# Reading a minibinder's interface with a DUF4864 protein

The target is a DUF4864 domain-containing protein from a Rhodospirillales bacterium: MKGLVPLITLIVSLFGPRVADATTLQPTELDRDDRFTIEYVVRAQLMAFREDDAERAFAYVTPHIRHRFHTAEAFVRMVRDRYPPVYRPGSVEFAEIRLTNDGALQTVFIVGPNDIAVMAHFLLQRQASGDWRIAGCSLQESDARAA

The starting design is a 73-residue minibinder: SILDAFLEAVSSPSPSSTPLALFIYPNGRVDIDYVDENGDVRTVTVSEEDAEDKEDYFASAVEKLEEIIEESR

This is the structural model for those sequences.
Amino acid sequence: MKGLVPLITLIVSLFGPRVADATTLQPTELDRDDRFTIEYVVRAQLMAFREDDAERAFAYVTPHIRHRFHTAEAFVRMVRDRYPPVYRPGSVEFAEIRLTNDGALQTVFIVGPNDIAVMAHFLLQRQASGDWRIAGCSLQESDARAA
Amino acid sequence: SILDAFLEAVSSPSPSSTPLALFIYPNGRVDIDYVDENGDVRTVTVSEEDAEDKEDYFASAVEKLEEIIEESR
């Protein structure tokens, strides 16, 4: 049984190291231009959702996410169905950026449809090109009485 | 923390799944969304039934996420 696992792992390693090298380019410090760009990317994606600009909203995510969804329309439909505060952000307040080993974490407070308030942490990763792209998100919904 | 585990999962890509989002509810429930190799979004839910108190609940959520990462590798 254990022999099959090592063989499969070896095959993945032939292709994985090159992808992993791209993901290890995360900086250990953020300068002023980085912070401005990170906030811009998140703000631009939120605006794209509000403007129903699927191609622009999809342009700001990492290649891994893009390859999983294949089309901008599929990605936006998923966001609409699963993350209404991100799809239709009403009140948006940008807060701190925290650097992590996995990239930059942009905190955003969003009040979405039905007055649902969330604290969002958008994880951005610096790409080999130098661009920043959204790799994932954490949403913490406020207590119903927080409004 | 569950957030730290999620961030690590996002940064360690898998051939079979890509972590997408972590959703934390007011009652302490955690949903972990990931997209599989077919482009389907899947959810793993960790609830209070998996633990006796909030500290055990978060430890259970971390263990669940680690299982997903391991199965995705």
């Amino acid at each position: 049984m254990k022999g099959l696992v090592p063989l499969i792992t070896l095959i993945v390693s032939l292709f994985g190291p090159r992808v992993a090298d791209a993901t290890t380019l995360q900086p250990t410090e953020l300068d002023r231009d980085d912070r401005f760009t990170i906030e811009y990317v998140v703000r631009a994606q939120l605006m794209a959702f509000r403007e129903d600009d699927a191609e622009r909203a999809f342009a700001y995510v990492t290649p891994h996410i893009r390859h999983r969804f294949h089309t901008a329309e599929a990605f936006v439909r998923m966001v609409r169905d699963r993350y209404p505060p991100v799809y239709r952000p009403g009140s948006v307040e940008f807060a701190e950026i925290r650097l992590t080993n996995d990239g930059a974490l942009q905190t955003v407070f969003i009040v979405g449809p039905n007055d649902i308030a969330v604290m969002a942490h958008f994880l951005l990763q610096r790409q080999a090109s130098g661009d920043w792209r959204i790799a994932g998100c954490s949403l913490q919904e406020s207590d119903a009485r927080a409004a | 923390s569950i957030l730290d585990a999620f961030l690590e999962a996002v940064s360690s890509p898998s051939p079979s799944s890509t972590p997408l989002a972590l959703f934390i509810y007011p009652n302490g429930r955690v949903d972990i969304d990931y997209v599989d190799e077919n482009g389907d979004v899947r959810t793993v839910t960790v609830s209070e039934e998996d633990a006796e108190d909030k500290e055990d609940y978060f430890a259970s959520a971390v263990e669940k996420l680690e299982e997903i990462i391991e199965e995705s590798r």

The binder's first strand pairs with the target strand running from Cys137 to Glu141. Its first helix lies against target Leu105, Leu123 and Ala135, while a loop and its sheet meet target Arg68, Phe69, Arg82 and Tyr83.

All structures and binding effects here come from computation, not measurement. Every change is made to the binder, and each mutant is compared with the template, the best design so far.

## Leu22 to Tyr, Phe23 to Gln

Leu22 pairs with target Cys137 and Leu139 and touches Ser138, while Phe23 rests on target Leu139 and Glu141. What do Tyr and Gln do here?

Result: The pair is predicted to be neutral, and the template stays. Tyr22 keeps Leu's contacts, probably because strand pairing relies on the backbone. Gln23 hydrogen-bonds to the target's Arg82 backbone, but the pose shifts and binder Val41 and Thr43 lose Arg82.

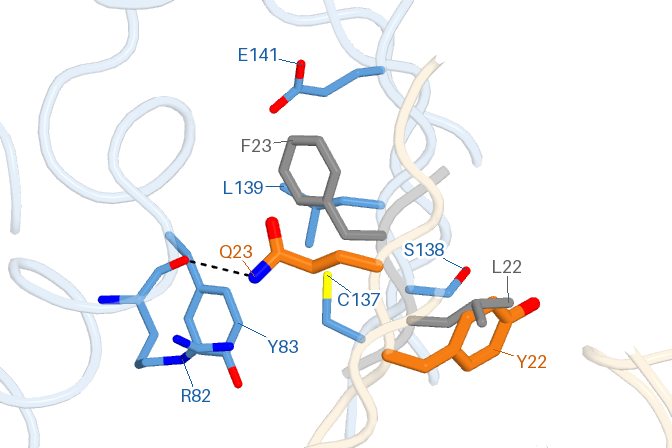
Leu22 to Tyr and Phe23 to Gln near target Arg82, Tyr83 and Leu139, with old side chains gray, new ones orange and target residues blue. The close-ups each come from a single predicted structure, whose polar contacts are dashed; the discussion ignores those that don't recur across predictions.

## Pro13 to Ala, Ser17 to Ala

In the binder's loop, Pro13 leans on target His64 and Ser17 grazes Arg68. How does Ala at both positions fare?

Result: Predicted affinity decreases, and the mutant is dropped. It cannot be placed reliably on the target. Losing proline's rigidity may loosen the loop, though either change could be responsible.

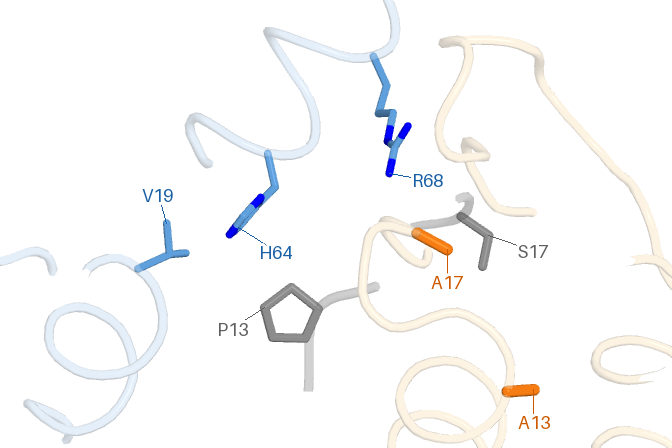
Pro13 to Ala and Ser17 to Ala, laid onto the template's pose near target His64 and Arg68.

## Ser16 to Gly, Ala21 to Gly

Ser16 only brushes target Arg68, and Ala21 sits against target Tyr83. What follows when both become Gly?

Result: The changes are predicted to strengthen binding, making this the new template. The Gly21 backbone hydrogen-bonds to target Tyr83, and binder Asp31 gains a salt bridge to Arg82 as Val41 and Thr43 lose their bonds to it. Removing a methyl may let Tyr83 approach, although Gly16 could also contribute.

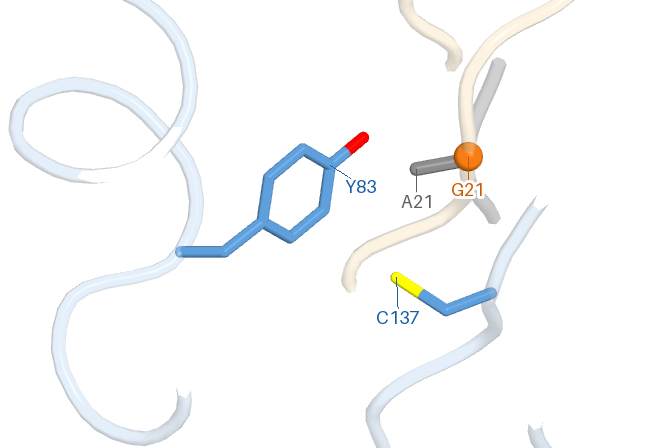
Ala21 to Gly, with target Tyr83 and Cys137.

## Leu7 to Ile, Val35 to Ile

Leu7 lies against target Asp102, Leu105 and Leu123, and Val35 against target Arg68. Does Ile at both make a difference?

Result: Predicted affinity increases, and both changes are carried forward. Ile7 keeps the same partners, while Ile35 also reaches target Phe69, and binder Phe6 now meets Gly136. Fuller nonpolar packing may outweigh the hydrogen bonds lost by binder Ser11 and Pro15.

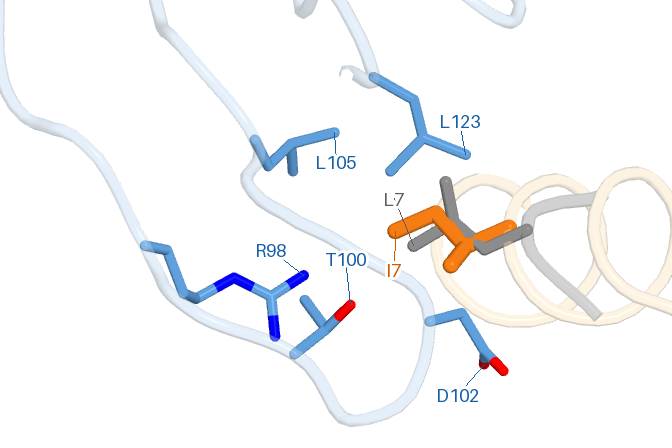
Leu7 to Ile among target Asp102, Leu105 and Leu123.

## Ile7 to Phe, Asp33 to Gln

Ile7 covers target Leu105 and Leu123. Asp33 forms a salt bridge with target Arg82 and a hydrogen bond with Tyr83. What happens with Phe and Gln in their places?

Result: The pair is predicted to be severely damaging and is discarded. No dependable pose emerges. Phe may be too bulky for the patch, and uncharged Gln cannot form the salt bridge, but their effects cannot be separated.

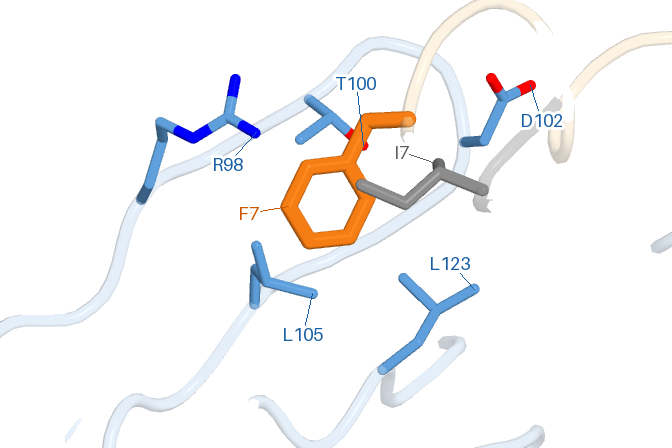
Ile7 to Phe, laid onto the template's pose near target Leu105 and Leu123.

## Ile7 to Val, Glu8 to Asp

Ile7 contacts target Asp102, Leu105 and Leu123, and Glu8 skims Asp102. What does shortening them to Val and Asp do?

Result: Predicted affinity is about level, so the template stands. Val7 keeps Ile's partners, suggesting that the patch accepts several aliphatic shapes. Asp8 sits near the like-charged target Asp102 without evident net cost.

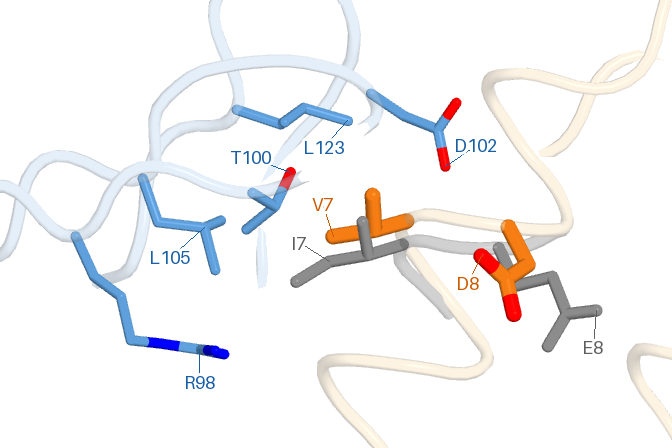
Ile7 to Val and Glu8 to Asp, with target Asp102, Leu105 and Leu123.

## Phe23 to Ile

Phe23 now rests on target Tyr83 and Leu139. How does Ile compare?

Result: The change is predicted to be tolerated but is not adopted. Ile23 leans on target Arg82 and Tyr83, binder Tyr25 gains Glu141, and Gly21 loses its bond to Tyr83. An aromatic ring seems dispensable here.

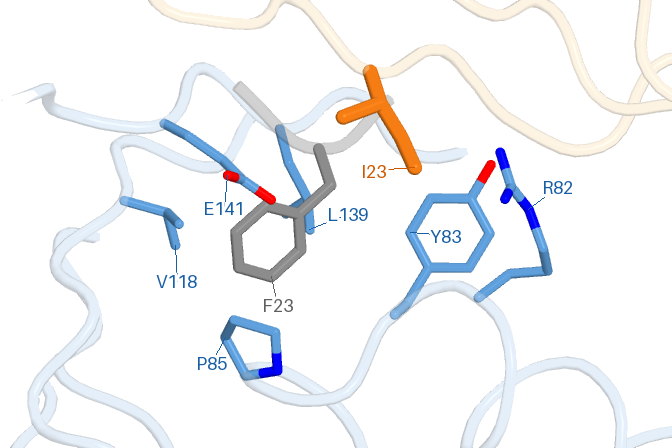
Phe23 to Ile near target Arg82, Tyr83 and Leu139.

## Thr18 to Asp, Thr43 to Gln

Thr18 hydrogen-bonds to target His64 and Arg68, and Thr43 touches target Arg82. What comes of Asp and Gln?

Result: The mutant is less likely to bind, by the model, and is set aside. Asp18 keeps the bond to His64 and forms a salt bridge with Arg68, while Gln43 scarcely reaches Arg82. Both changes remove a strand-favoring threonine, which may cost more than the charge pair returns.

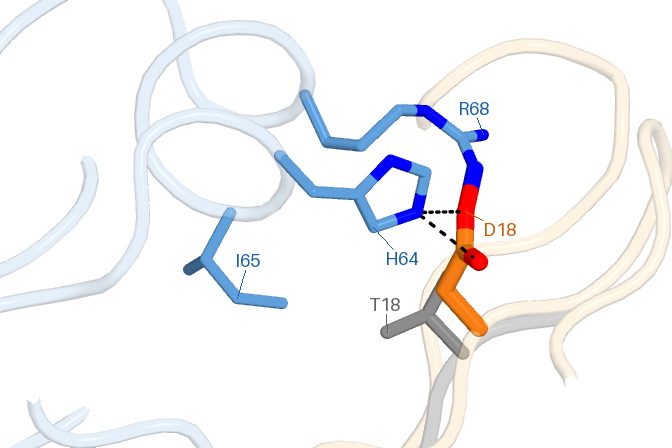
Thr18 to Asp beside target His64, Ile65 and Arg68.

## Leu3 to Tyr, Ser11 to Asp

Leu3 lies on target Leu105 and His121, while Ser11 touches target Asp102 and hydrogen-bonds to Gln125. How does the helix respond to Tyr and Asp?

Result: Predicted affinity decreases sharply, and the template is kept. The pose moves, neither new residue holds a contact, and binder Asp4, Phe6 and Ile7 lose partners. Tyr may crowd the patch, or target Asp102 may repel Asp11.

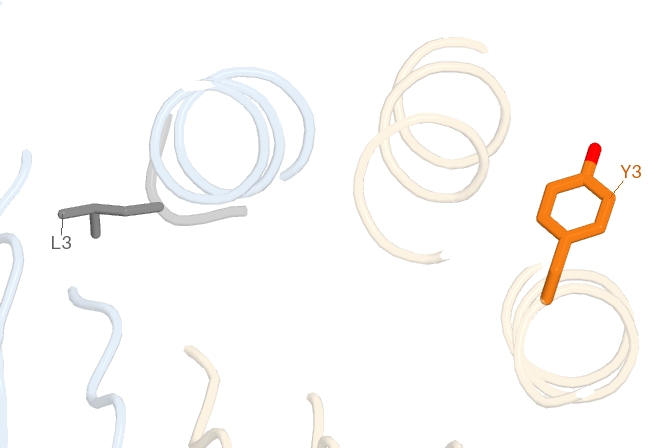
Leu3 to Tyr, with the old binder laid onto the new pose and no target residue close enough to draw.

## Phe6 to Leu, Asn27 to Gly

Phe6 lies over target Gly136, and Asn27 has no stable target partner. What is the effect of Leu and Gly?

Result: The changes are predicted to weaken binding greatly and are not kept. Leu6 touches target Ser138 instead, and binder Val10 loses Ala135. A flat ring may suit the surface that glycine leaves open, but Gly27, still out of contact, could also unsettle its turn.

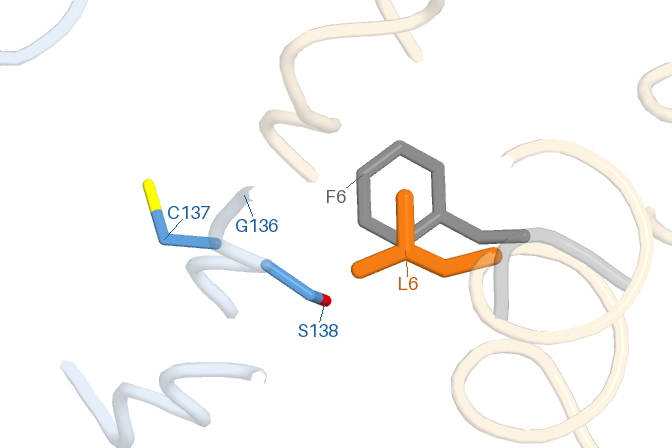
Phe6 to Leu, with target Gly136, Cys137 and Ser138.

## Gly28 to Asp

Gly28 makes no lasting contact with the target. Does Asp matter here?

Result: The change is predicted to be neutral, leaving the template as it is. Asp28 finds no steady partner either, which probably explains the indifference.

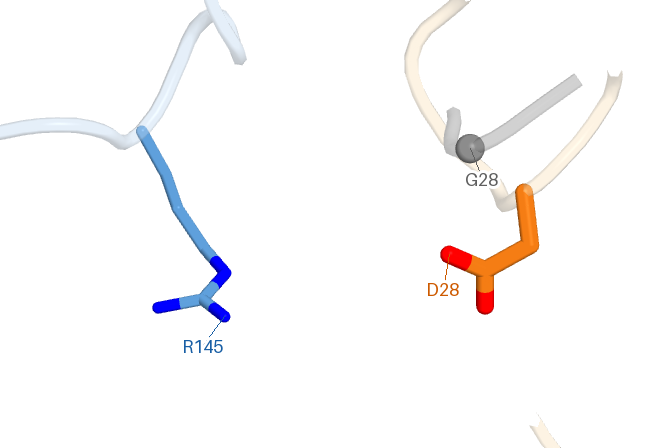
Gly28 to Asp, with target Arg145.

## Pro15 to Leu, Phe23 to Ala

Pro15 has no consistent contact in this template, whereas Phe23 rests on target Tyr83 and Leu139. How do Leu and Ala fare?

Result: The pair is predicted to be deleterious and is left behind. Leu15 finds no partner, and Ala23 hardly reaches Leu139. Since Ile and Gln are tolerated at 23, Ala may simply be too small, though the loop also loses a proline.

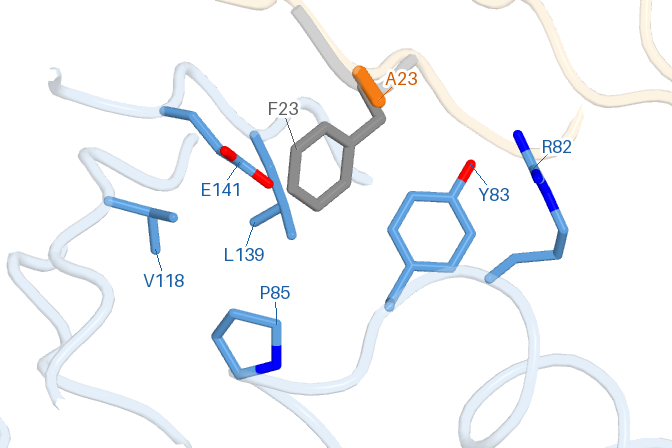
Phe23 to Ala near target Tyr83, Leu139 and Glu141.

## Pro26 to Lys, Asp36 to Thr

Pro26 touches target Glu141 and Asp143, and the Asp36 backbone hydrogen-bonds to target Arg68. What do Lys and Thr bring?

Result: The changes are predicted to be beneficial, and this becomes the template. Lys26 forms a salt bridge with Asp143 and hydrogen-bonds to Glu141 and Ser142. Thr36 only grazes Arg68, which now bonds to the backbones of binder Pro15 and Ile35. Lys plausibly suits this acidic stretch, and unlike Pro it has a backbone NH to donate, but it is not tested alone.

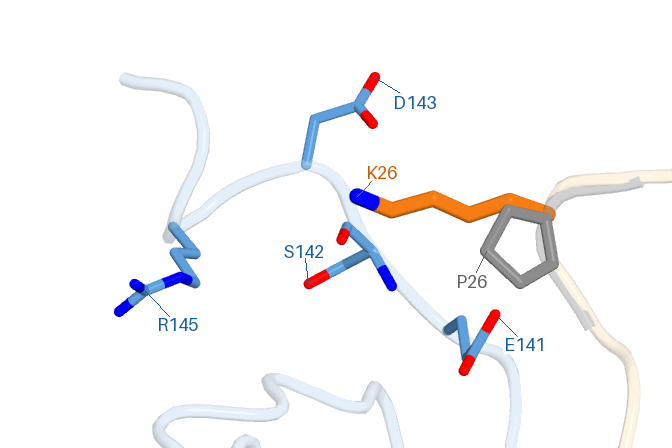
Pro26 to Lys beside target Glu141, Ser142 and Asp143.

## Phe23 to Ile, Lys54 to Gln

Phe23 contacts target Tyr83, Leu139 and Glu141, while Lys54 has no steady contact. What do Ile and Gln do in this template?

Result: Predicted affinity barely moves, and neither change is kept. Ile23 again settles on Arg82 and Tyr83, apparently an even trade, and Gln54 stays off the interface.

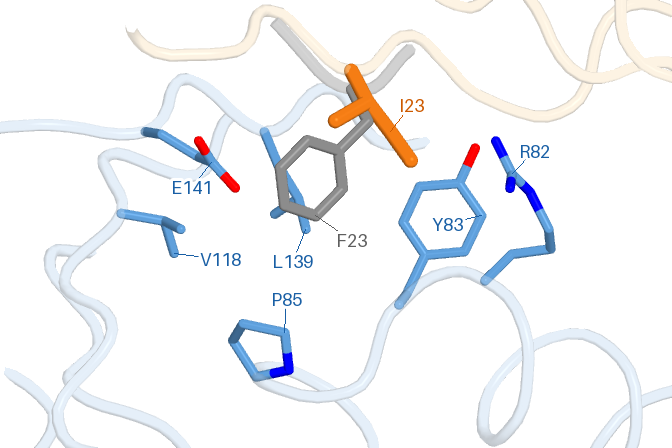
Phe23 to Ile, with target Arg82, Tyr83, Leu139 and Glu141.

## Leu20 to Met, Ile35 to Pro

Leu20 pairs with target Cys137 and touches Phe69 and Met78. Ile35 lies on target Arg68 and Phe69, its backbone bonding to Arg68. What happens with Met and Pro?

Result: The pair is predicted to be tolerated, without displacing the template. Met20 adds target Ile65, and Pro35 keeps the packing but not the hydrogen bond. Binder Glu37 gains a salt bridge to Arg68 while Thr18 loses His64, so gains and losses may cancel.

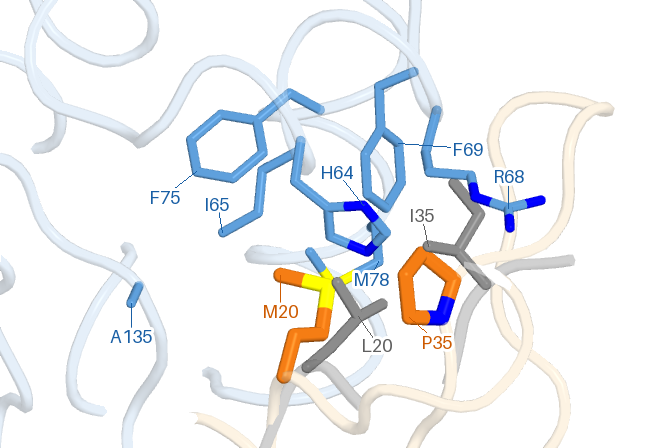
Leu20 to Met and Ile35 to Pro near target Ile65, Arg68, Phe69 and Met78.

## Val10 to Ala, Leu22 to Met

Val10 sits on target Leu123 and Ala135, and Leu22 pairs with the target strand beside Ser138. How do Ala and Met compare?

Result: The mutant is about as likely to bind, by the model, and the template remains. Ala10 makes only glancing contacts. Met22 preserves the pairing and adds a backbone hydrogen bond to target Tyr83, which may compensate.

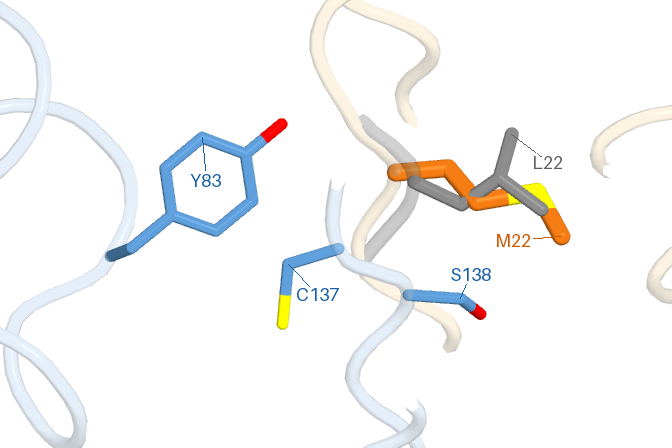
Leu22 to Met, with target Tyr83, Cys137 and Ser138.

## Leu22 to Asn, Gly39 to Lys

Leu22 pairs with target Cys137 and Leu139, and Gly39 just brushes target Arg68. What follows from Asn and Lys?

Result: The changes are predicted to be strongly deleterious and are dropped. The model finds no trustworthy pose. Asn favors strands less than Leu, Tyr or Met and may disrupt the pairing. Alternatively, Lys39 may strain a turn or repel Arg68.

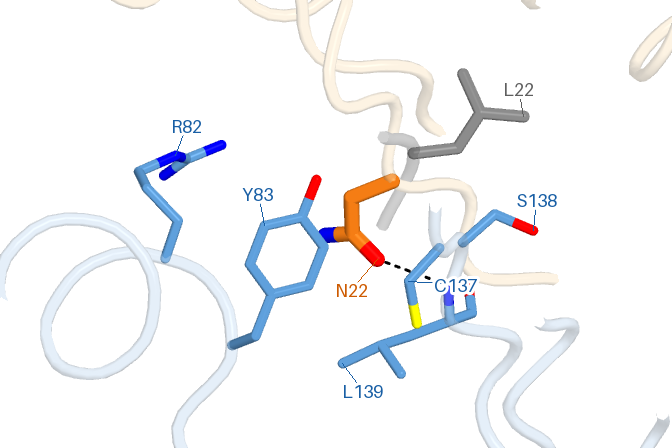
Leu22 to Asn, with target Tyr83, Cys137, Ser138 and Leu139.

## Ala61 to Val

Ala61, in the binder's second helix, has no steady contact with the target. What does Val do?

Result: Predicted affinity increases greatly, and the mutant becomes the template. Val61 also stays off the target, and binder Lys26 loses its packing on Asp143, so the contacts do not explain the gain. Better packing within the binder is one possibility.

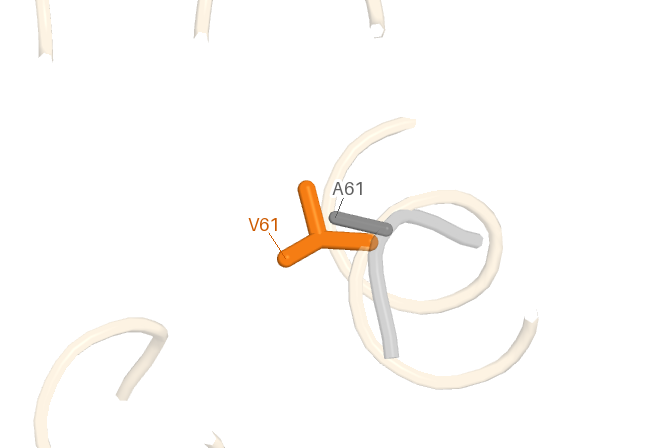
Ala61 to Val, with no target residue close enough to draw.

## What this target wants from a binder

The best design overall carries Ile7, Gly16, Gly21, Lys26, Ile35, Thr36 and Val61. Its interface is modelled with confidence, and it is predicted to bind far better than the start: SILDAFIEAVSSPSPGSTPLGLFIYKNGRVDIDYITENGDVRTVTVSEEDAEDKEDYFASVVEKLEEIIEESR

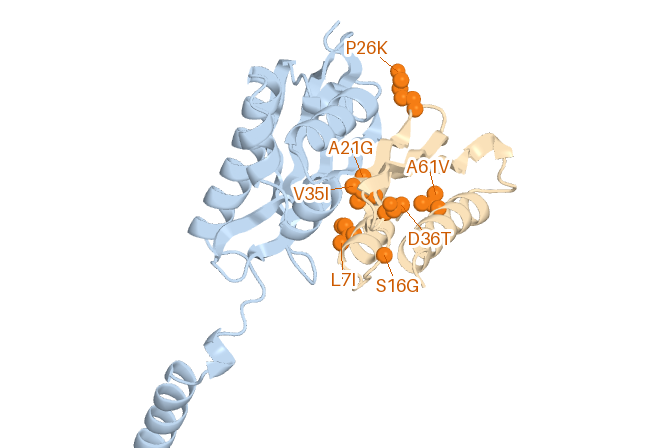
The final complex, with the target pale blue, the binder pale orange and side chains that differ from the start as orange spheres.

The predictions favor a strand whose backbone at binder positions 20, 22 and 24 pairs with target Cys137, Leu139 and Glu141. Position 20 takes Leu or Met against target Phe69, and 22 takes Leu, Met or Tyr. Gly at 21 and a side chain larger than Ala at 23 appear to suit target Tyr83.

On the binder's helix, they favor Leu3 and an aliphatic residue at 7 over target Leu105, Phe6 over Gly136, and a small, uncharged Ser11 beside Asp102. Elsewhere, the favored design sets Thr18 against target His64 and Arg68, Ile35 on Phe69, Asp31 and Asp33 against Arg82, and Lys26 at Glu141. Val61, the only change predicted to help when made alone, shows that positions outside the interface deserve attention too.

The predictions argue against aromatics at binder positions 3 and 7, Asp at 11 or 18, Asn at 22, and removing the ring at 6, the charge at 33 or the prolines at 13 and 15. Each of these warnings comes from a double mutant, so the accompanying change may share the blame.